# Designing a minibinder for a Pseudomonas recombinase family protein

Target sequence: MATYGYVLLSNNLDSNFLQLRDIGKPDRWFLEKASSRSISILKRPKFLEVRKALGRGDTFVVGATDLLSTNPKELLQALQSLRRKGVTVVVARAPFTLASTHGKAYMALLRAVVAMQVRLQRLQW

Starting binder sequence: MSSLEKVKKASKEFWKKLRKEYGIFEIKLFKDGNDLILTIEFYKSPDKSEPPVLEFRFRFENIRPEIKELILEEYEALLEE

Folding the sequences together gives this model.
């Protein structure tokens, strides 16, 4: 059972320090380059590496979910792909796990936002 | 059903779902040009006596102006309840 920390590096050093502080001392760090912010979380090299390394019973820790994506559909896909592998996901700044009461509420809100995003795309066309 | 009527129905369903989870979250909607920004603030407790500990932002892009105004009207009506 291992804990892996995911960091999206930033030119704003305060963001980097806050992420490191919030995540604490994982067994391994995965540091995504700042330039990867502009690409889909599902294509980011370090996210793909950490997802491949994670197995059932392992823990993925990120400071906040917007470090993964601000696109609701991509974020939901990323989080669900970890949960389907049996991975515990921790949002460290809160903190909560996605399986907790607060994490379940967050996931319900995220699913509603994704559903609305999809509906708006279809209904406008 | 017209596409605006379908959007109104979708908007009402969306706000109903978000309101169900409102106890530990504060939900704010802003327009930004042709986009809408949904901000969700996470609190430690339902009474929201402390400042929020996390903020999540989601952007709905490329929304036609009439649909944008409809969604905002439904949100504002929800706030008055």
């Amino acid at each position: 059972m291992a804990t892996y920390g995911y960091v999206l590096l930033s030119n704003n050093l305060d963001s980097n320090f806050l992420q490191l502080r919030d995540i604490g001392k994982p067994d391994r760090w995965f540091l995504e380059k700042a330039s990867s912010r502009s690409i889909s979380i599902l294509k980011r090299p370090k996210f793909l590496e950490v997802r491949k390394a994670l197995g059932r019973g392992d823990t993925f820790v990120v400071g906040a979910t917007d470090l993964l994506s601000t696109n609701p559909k991509e974020l939901l896909q990323a989080l669900q792909s970890l949960r389907r592998k049996g991975v515990t996901v921790v949002v460290a700044r809160a903190p909560f796990t996605l399986a907790s009461t607060h994490g379940k509420a967050y996931m319900a809100l995220l699913r509603a936002v994704v559903a609305m995003q999809v509906r708006l795309q279809r209904l406008q066309w | 059903m017209s596409s605006l009527e379908k959007v109104k129905k979708a908007s009402k369903e969306f706000w109903k779902k978000l309101r169900k989870e409102y106890g530990i979250f504060e939900i704010k909607l802003f327009k930004d040009g042709n986009d809408l920004i949904l901000t969700i603030e996470f609190y430690k407790s339902p009474d929201k006596s402390e400042p929020p500990v996390l903020e999540f932002r989601f952007r709905f892009e490329n929304i036609r102006p009439e649909i944008k105004e409809l969604i905002l009207e439904e949100y504002e009506a929800l706030l008055e309840e």

All structures and outcomes here are computed predictions, untested by experiment.

## Contacts near the target's C-terminus

Binder K6, in helix 1, rests against target L123. What happens to predicted affinity with K6N?

Result: Predicted affinity falls, and the starting design remains the current lead. N6 still touches target L123, but its short, polar side chain may cover leucine less well than lysine's long carbon chain.

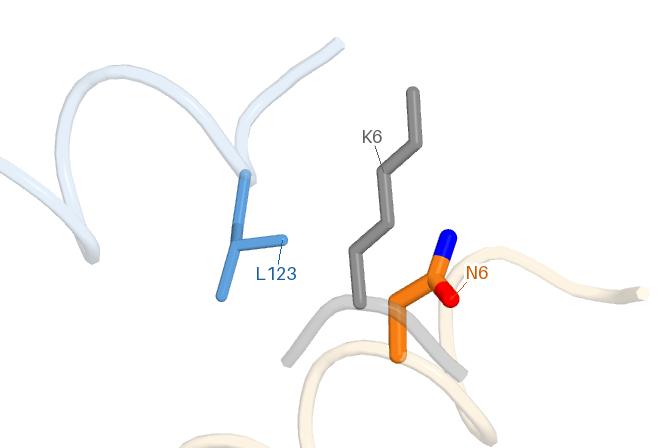
K6N beside target L123, with the old side chain in gray, the new one in orange and the target's residue in blue. Dashes in these pictures mark polar contacts in a single prediction; the discussion ignores those that don't recur across predictions.

Binder R64, in a loop, hydrogen-bonds through its backbone to target Q124. Is R64N likely to hurt the interaction?

Result: Yes, predicted binding weakens. N64 keeps the backbone bond and packs against target Q124, while binder F56 gains contact with target T65. These contacts do not explain the loss.

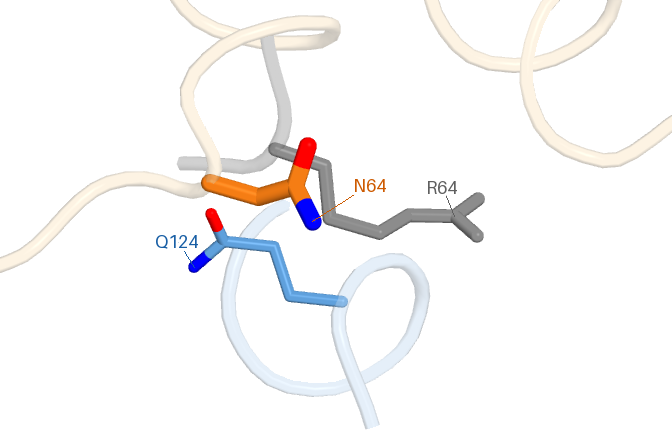
R64N beside target Q124.

## The binder's strands

Binder F42, in strand 2, lies against target A94, F96 and H102. Does F42V outperform the current lead?

Result: No, it is predicted to underperform. V42 only grazes target A94 and F96, and binder L54 loses contact with A94. Valine is probably too small to replace the ring.

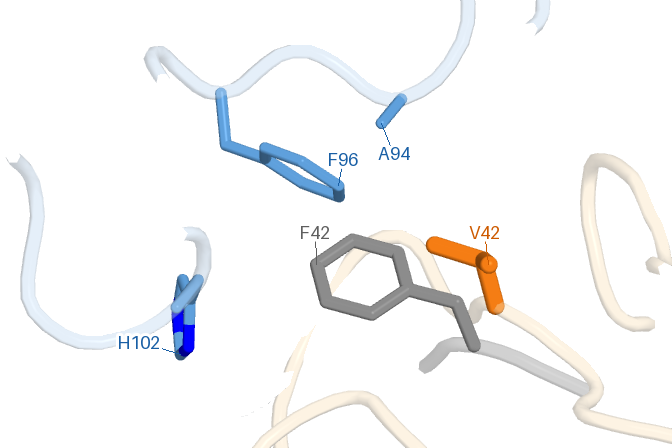
F42V with target A94, F96 and H102.

Binder F60, in strand 3, packs against V113, Q117 and L120 on a target helix. How does predicted affinity respond to F60M?

Result: It falls sharply. M60 has no stable contact with the target, and binder F25 separates from target A105. Methionine is hydrophobic, but its flexible chain may be a poor substitute for a broad, rigid ring.

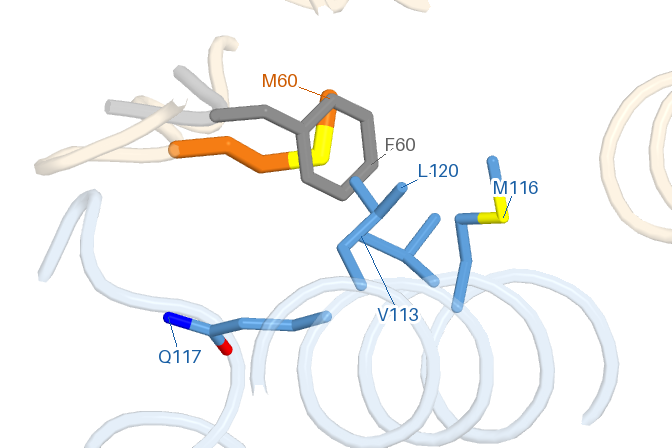
F60M with target V113, M116, Q117 and L120.

Is F60N, which replaces that same ring with a small amide, likely to hurt the interaction?

Result: Yes, predicted binding is far weaker. The binder cannot be placed reliably on the target, so its contacts are unknown. Asparagine is probably too short and polar for this largely hydrophobic patch.

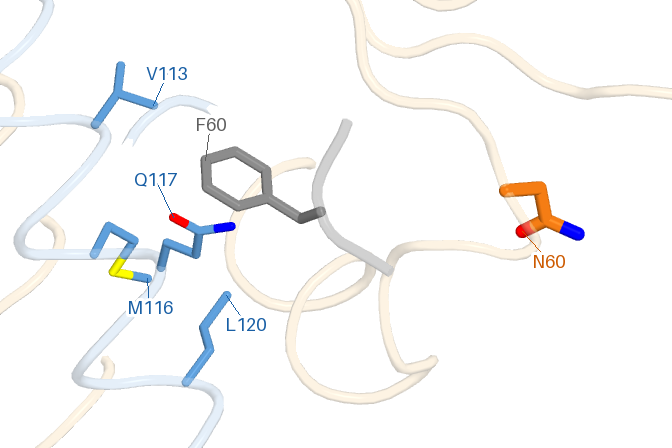
F60N laid onto the current lead's pose, with target V113, M116, Q117 and L120.

Does F60L, which offers that patch a branched hydrophobic side chain, outperform the current lead?

Result: No, it is predicted to do much worse. L60 only brushes target P72, V113 and Q117. Together with methionine, this suggests that hydrophobicity is insufficient without phenylalanine's size and shape.

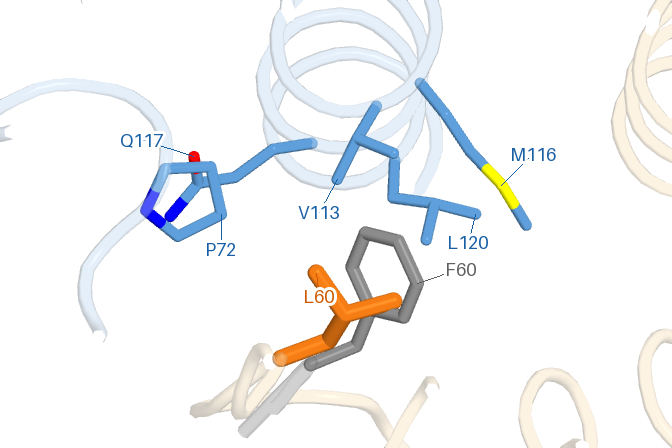
F60L with target P72, V113, M116, Q117 and L120.

## The loop after strand 3

Binder R64 has its backbone hydrogen bond to target Q124 in the current lead. What happens to predicted affinity with R64H?

Result: It drops steeply. H64 retains the bond and lies against target Q124. Binder L54 and F56 gain contact with target F96, while L54 loses target A94. The size of the drop is unexplained, though both replacements suggest that arginine contributes something beyond its backbone.

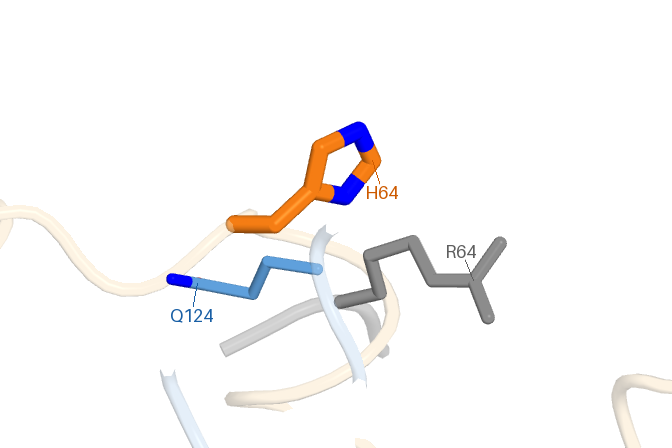
R64H beside target Q124.

## Along helix 1

Binder K9 makes no lasting contact with the target. Is K9R likely to hurt the interaction?

Result: No, predicted binding stays about the same, and the mutation is not kept. R9 makes no lasting contact either, so exchanging one positive side chain for another probably changes little.

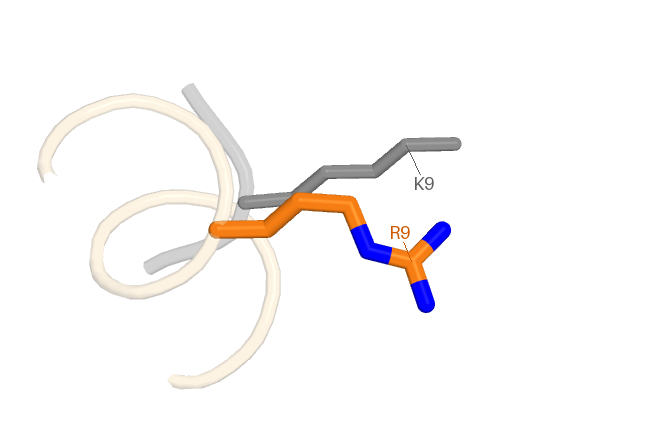
K9R, with no target residue close enough to be drawn.

Binder E21 sits against target A105 and L109. Does E21V outperform the current lead?

Result: No, predicted performance is on par, and the starting design stays. V21 touches the same target residues, suggesting that valine and the carbon portion of glutamate serve this nonpolar spot about equally well.

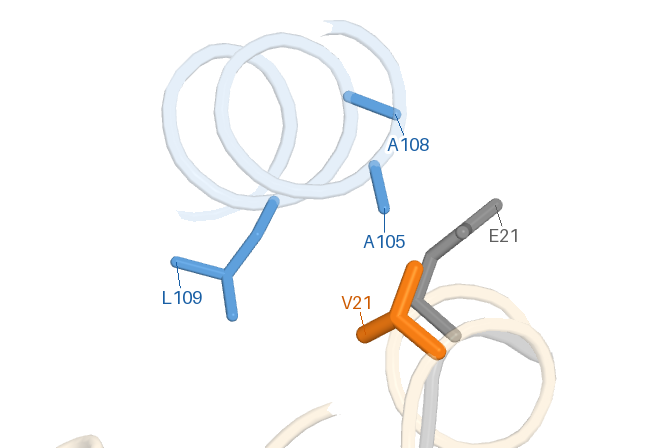
E21V with target A105, A108 and L109.

Binder K17 touches target A112. What does K17V do to predicted affinity?

Result: It rises greatly, and this design becomes the current lead. The binder shifts on the target, with V17 settling against target T101 and H102. Binder S3 and L4 now meet target M116, and S3 hydrogen-bonds to target R119. Binder K6 and V7 leave target L123, and the salt bridge from binder E13 to target R119 is lost.

A compact, uncharged side chain may let helix 1 settle into a better position. The gain could therefore come from the whole rearrangement as much as from valine's own contacts.

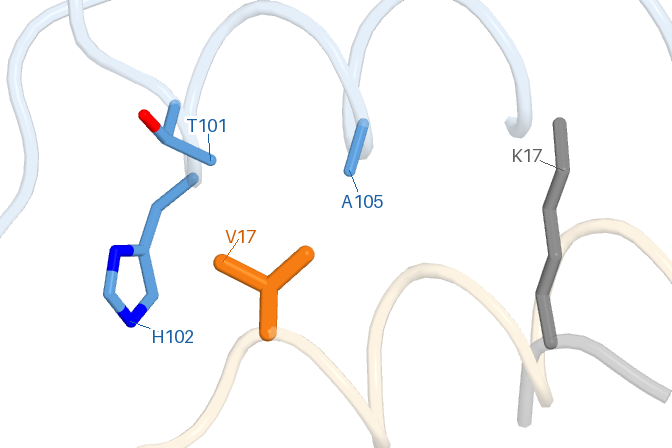
K17V with target T101, H102 and A105, the old binder laid onto the new pose.

## Strands 1 and 3

Binder K31, in strand 1, has no consistent target partner. Is adding K31P to the K17V design likely to hurt the interaction?

Result: No, modelled binding is about the same, and the mutation is not kept. P31 also lacks a consistent partner. Proline often disrupts strands, so a neutral result at the interface does not establish that folding is unaffected.

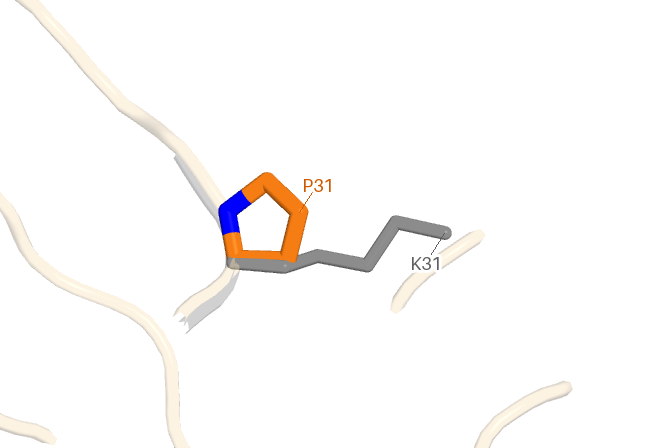
K31P, with no target residue near enough to be drawn.

Binder F60 now nestles among target P72, V113, M116, Q117 and L120. Does F60Q outperform the current lead?

Result: No, it is predicted to fall far short, and no reliable bound arrangement emerges. A polar amide probably cannot replace the ring's packing, consistent with the other mutations here.

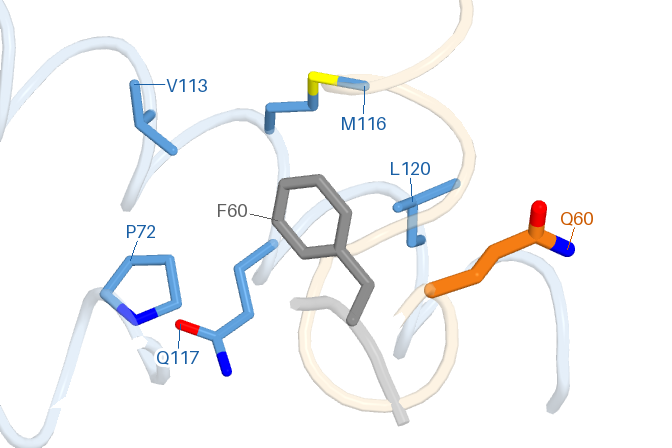
F60Q laid onto the current lead's pose, with target P72, V113, M116, Q117 and L120.

## The first turns of helix 1

Binder S3 touches target M116 and hydrogen-bonds to target R119. What happens to predicted affinity with S3V?

Result: It holds steady, and S3 stays. V3 loses the hydrogen bond but packs against both target residues, so nonpolar contact may make up for the missing bond.

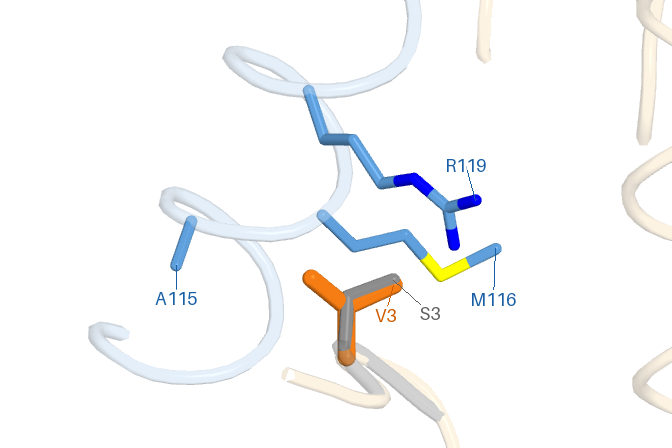
S3V with target A115, M116 and R119.

Binder S11 makes only glancing contact with target L109. Is S11D likely to hurt the interaction?

Result: Yes, it is predicted to hurt badly. The binder shifts, and D11 packs against target R119 and forms a salt bridge with it. Binder F14 and W15 reach target M116, and binder Y22 meets target A105. However, binder S3 and L4 lose target M116, and S3 loses its bond to target R119. The new charge may draw helix 1 into a poorer position, at a cost the salt bridge cannot repay.

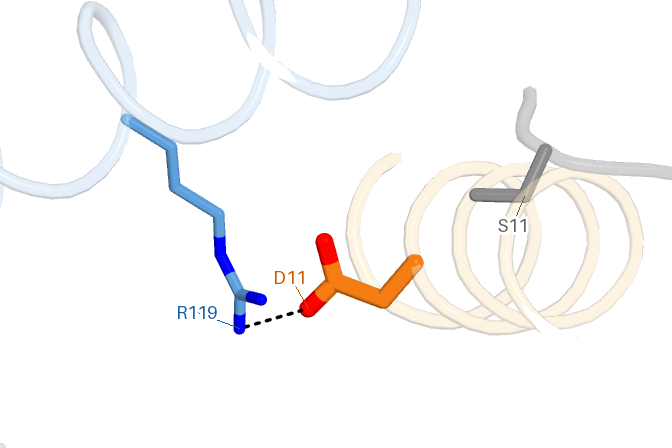
S11D with target R119, the old binder laid onto the new pose.

## Around target H102 and Y106

Binder F56, in strand 3, leans on target Y106 and L109. Does F56L outperform the current lead?

Result: No, the two are predicted to be on par, so F56 stays. L56 keeps target Y106 but loses L109, suggesting that a smaller hydrophobic side chain is enough here.

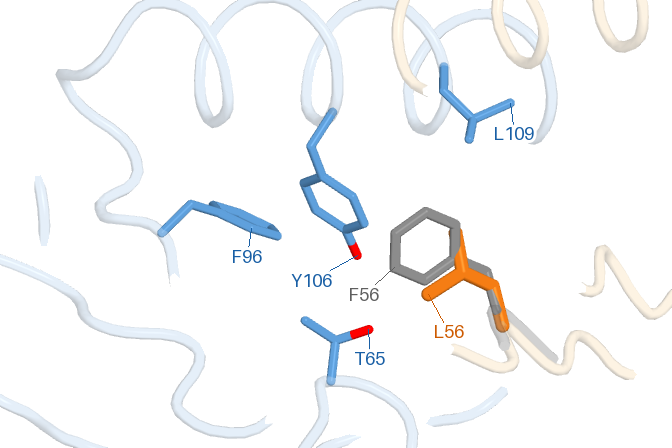
F56L with target T65, F96, Y106 and L109.

Binder L18, in helix 1, rests on target H102. How does predicted affinity change with L18R?

Result: It rises, and this design becomes the current lead. R18 still packs against target H102, and adds hydrogen bonds to it and to the backbone of target A94 and P95. Binder I40 loses contact with target L109. Arginine probably suits this spot because its carbon chain preserves packing while its tip donates hydrogen bonds to the carbonyls of the target loop.

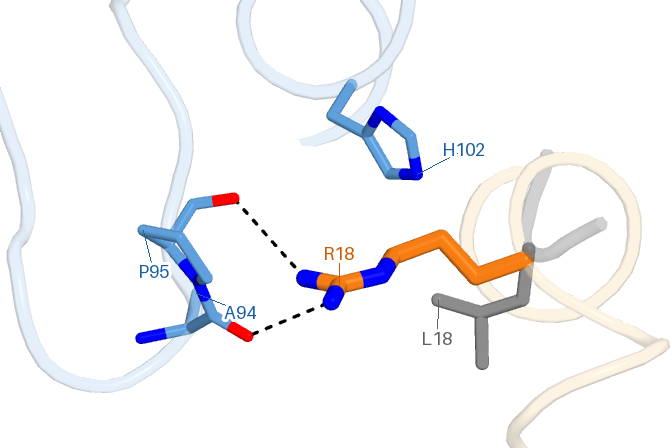
L18R with target A94, P95 and H102.

## The whole interface

The best design overall is K17V+L18R. It is predicted to bind far better than the starting design, and its interface is modelled with confidence.

Final binder sequence: MSSLEKVKKASKEFWKVRRKEYGIFEIKLFKDGNDLILTIEFYKSPDKSEPPVLEFRFRFENIRPEIKELILEEYEALLEE

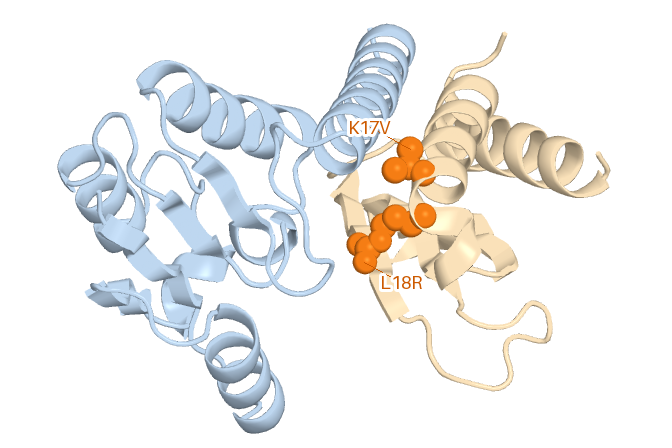
The final complex, with the target in pale blue, the binder in pale orange and the side chains changed by K17V+L18R as orange spheres.

The predictions favor hydrophobic coverage of the target's helical face from Y106 to L123. Binder F60 is central and appears to need its aromatic ring, since methionine, leucine, asparagine and glutamine all fare far worse. Binder F58 packs nearby on target P72, L110 and V113, and binder F14 covers target F96, H102, A105 and Y106, though neither is tested by mutation. Binder position 56 accepts either phenylalanine or leucine.

Near target H102, the predictions favor a compact valine at binder position 17 and an arginine at 18 that reaches the target loop's backbone. At the other end, they favor keeping binder R64, which in the final design hydrogen-bonds to the backbone of target L123 and Q124. Binder E74 forms a salt bridge with target R119, beside which binder position 3 accepts serine or valine.

The predictions argue against replacing binder F60, putting asparagine or histidine at 64, or putting aspartate at 11, even though it gains a salt bridge. K6N and F42V are also unfavorable in the starting pose, although neither position is among the final design's contacts.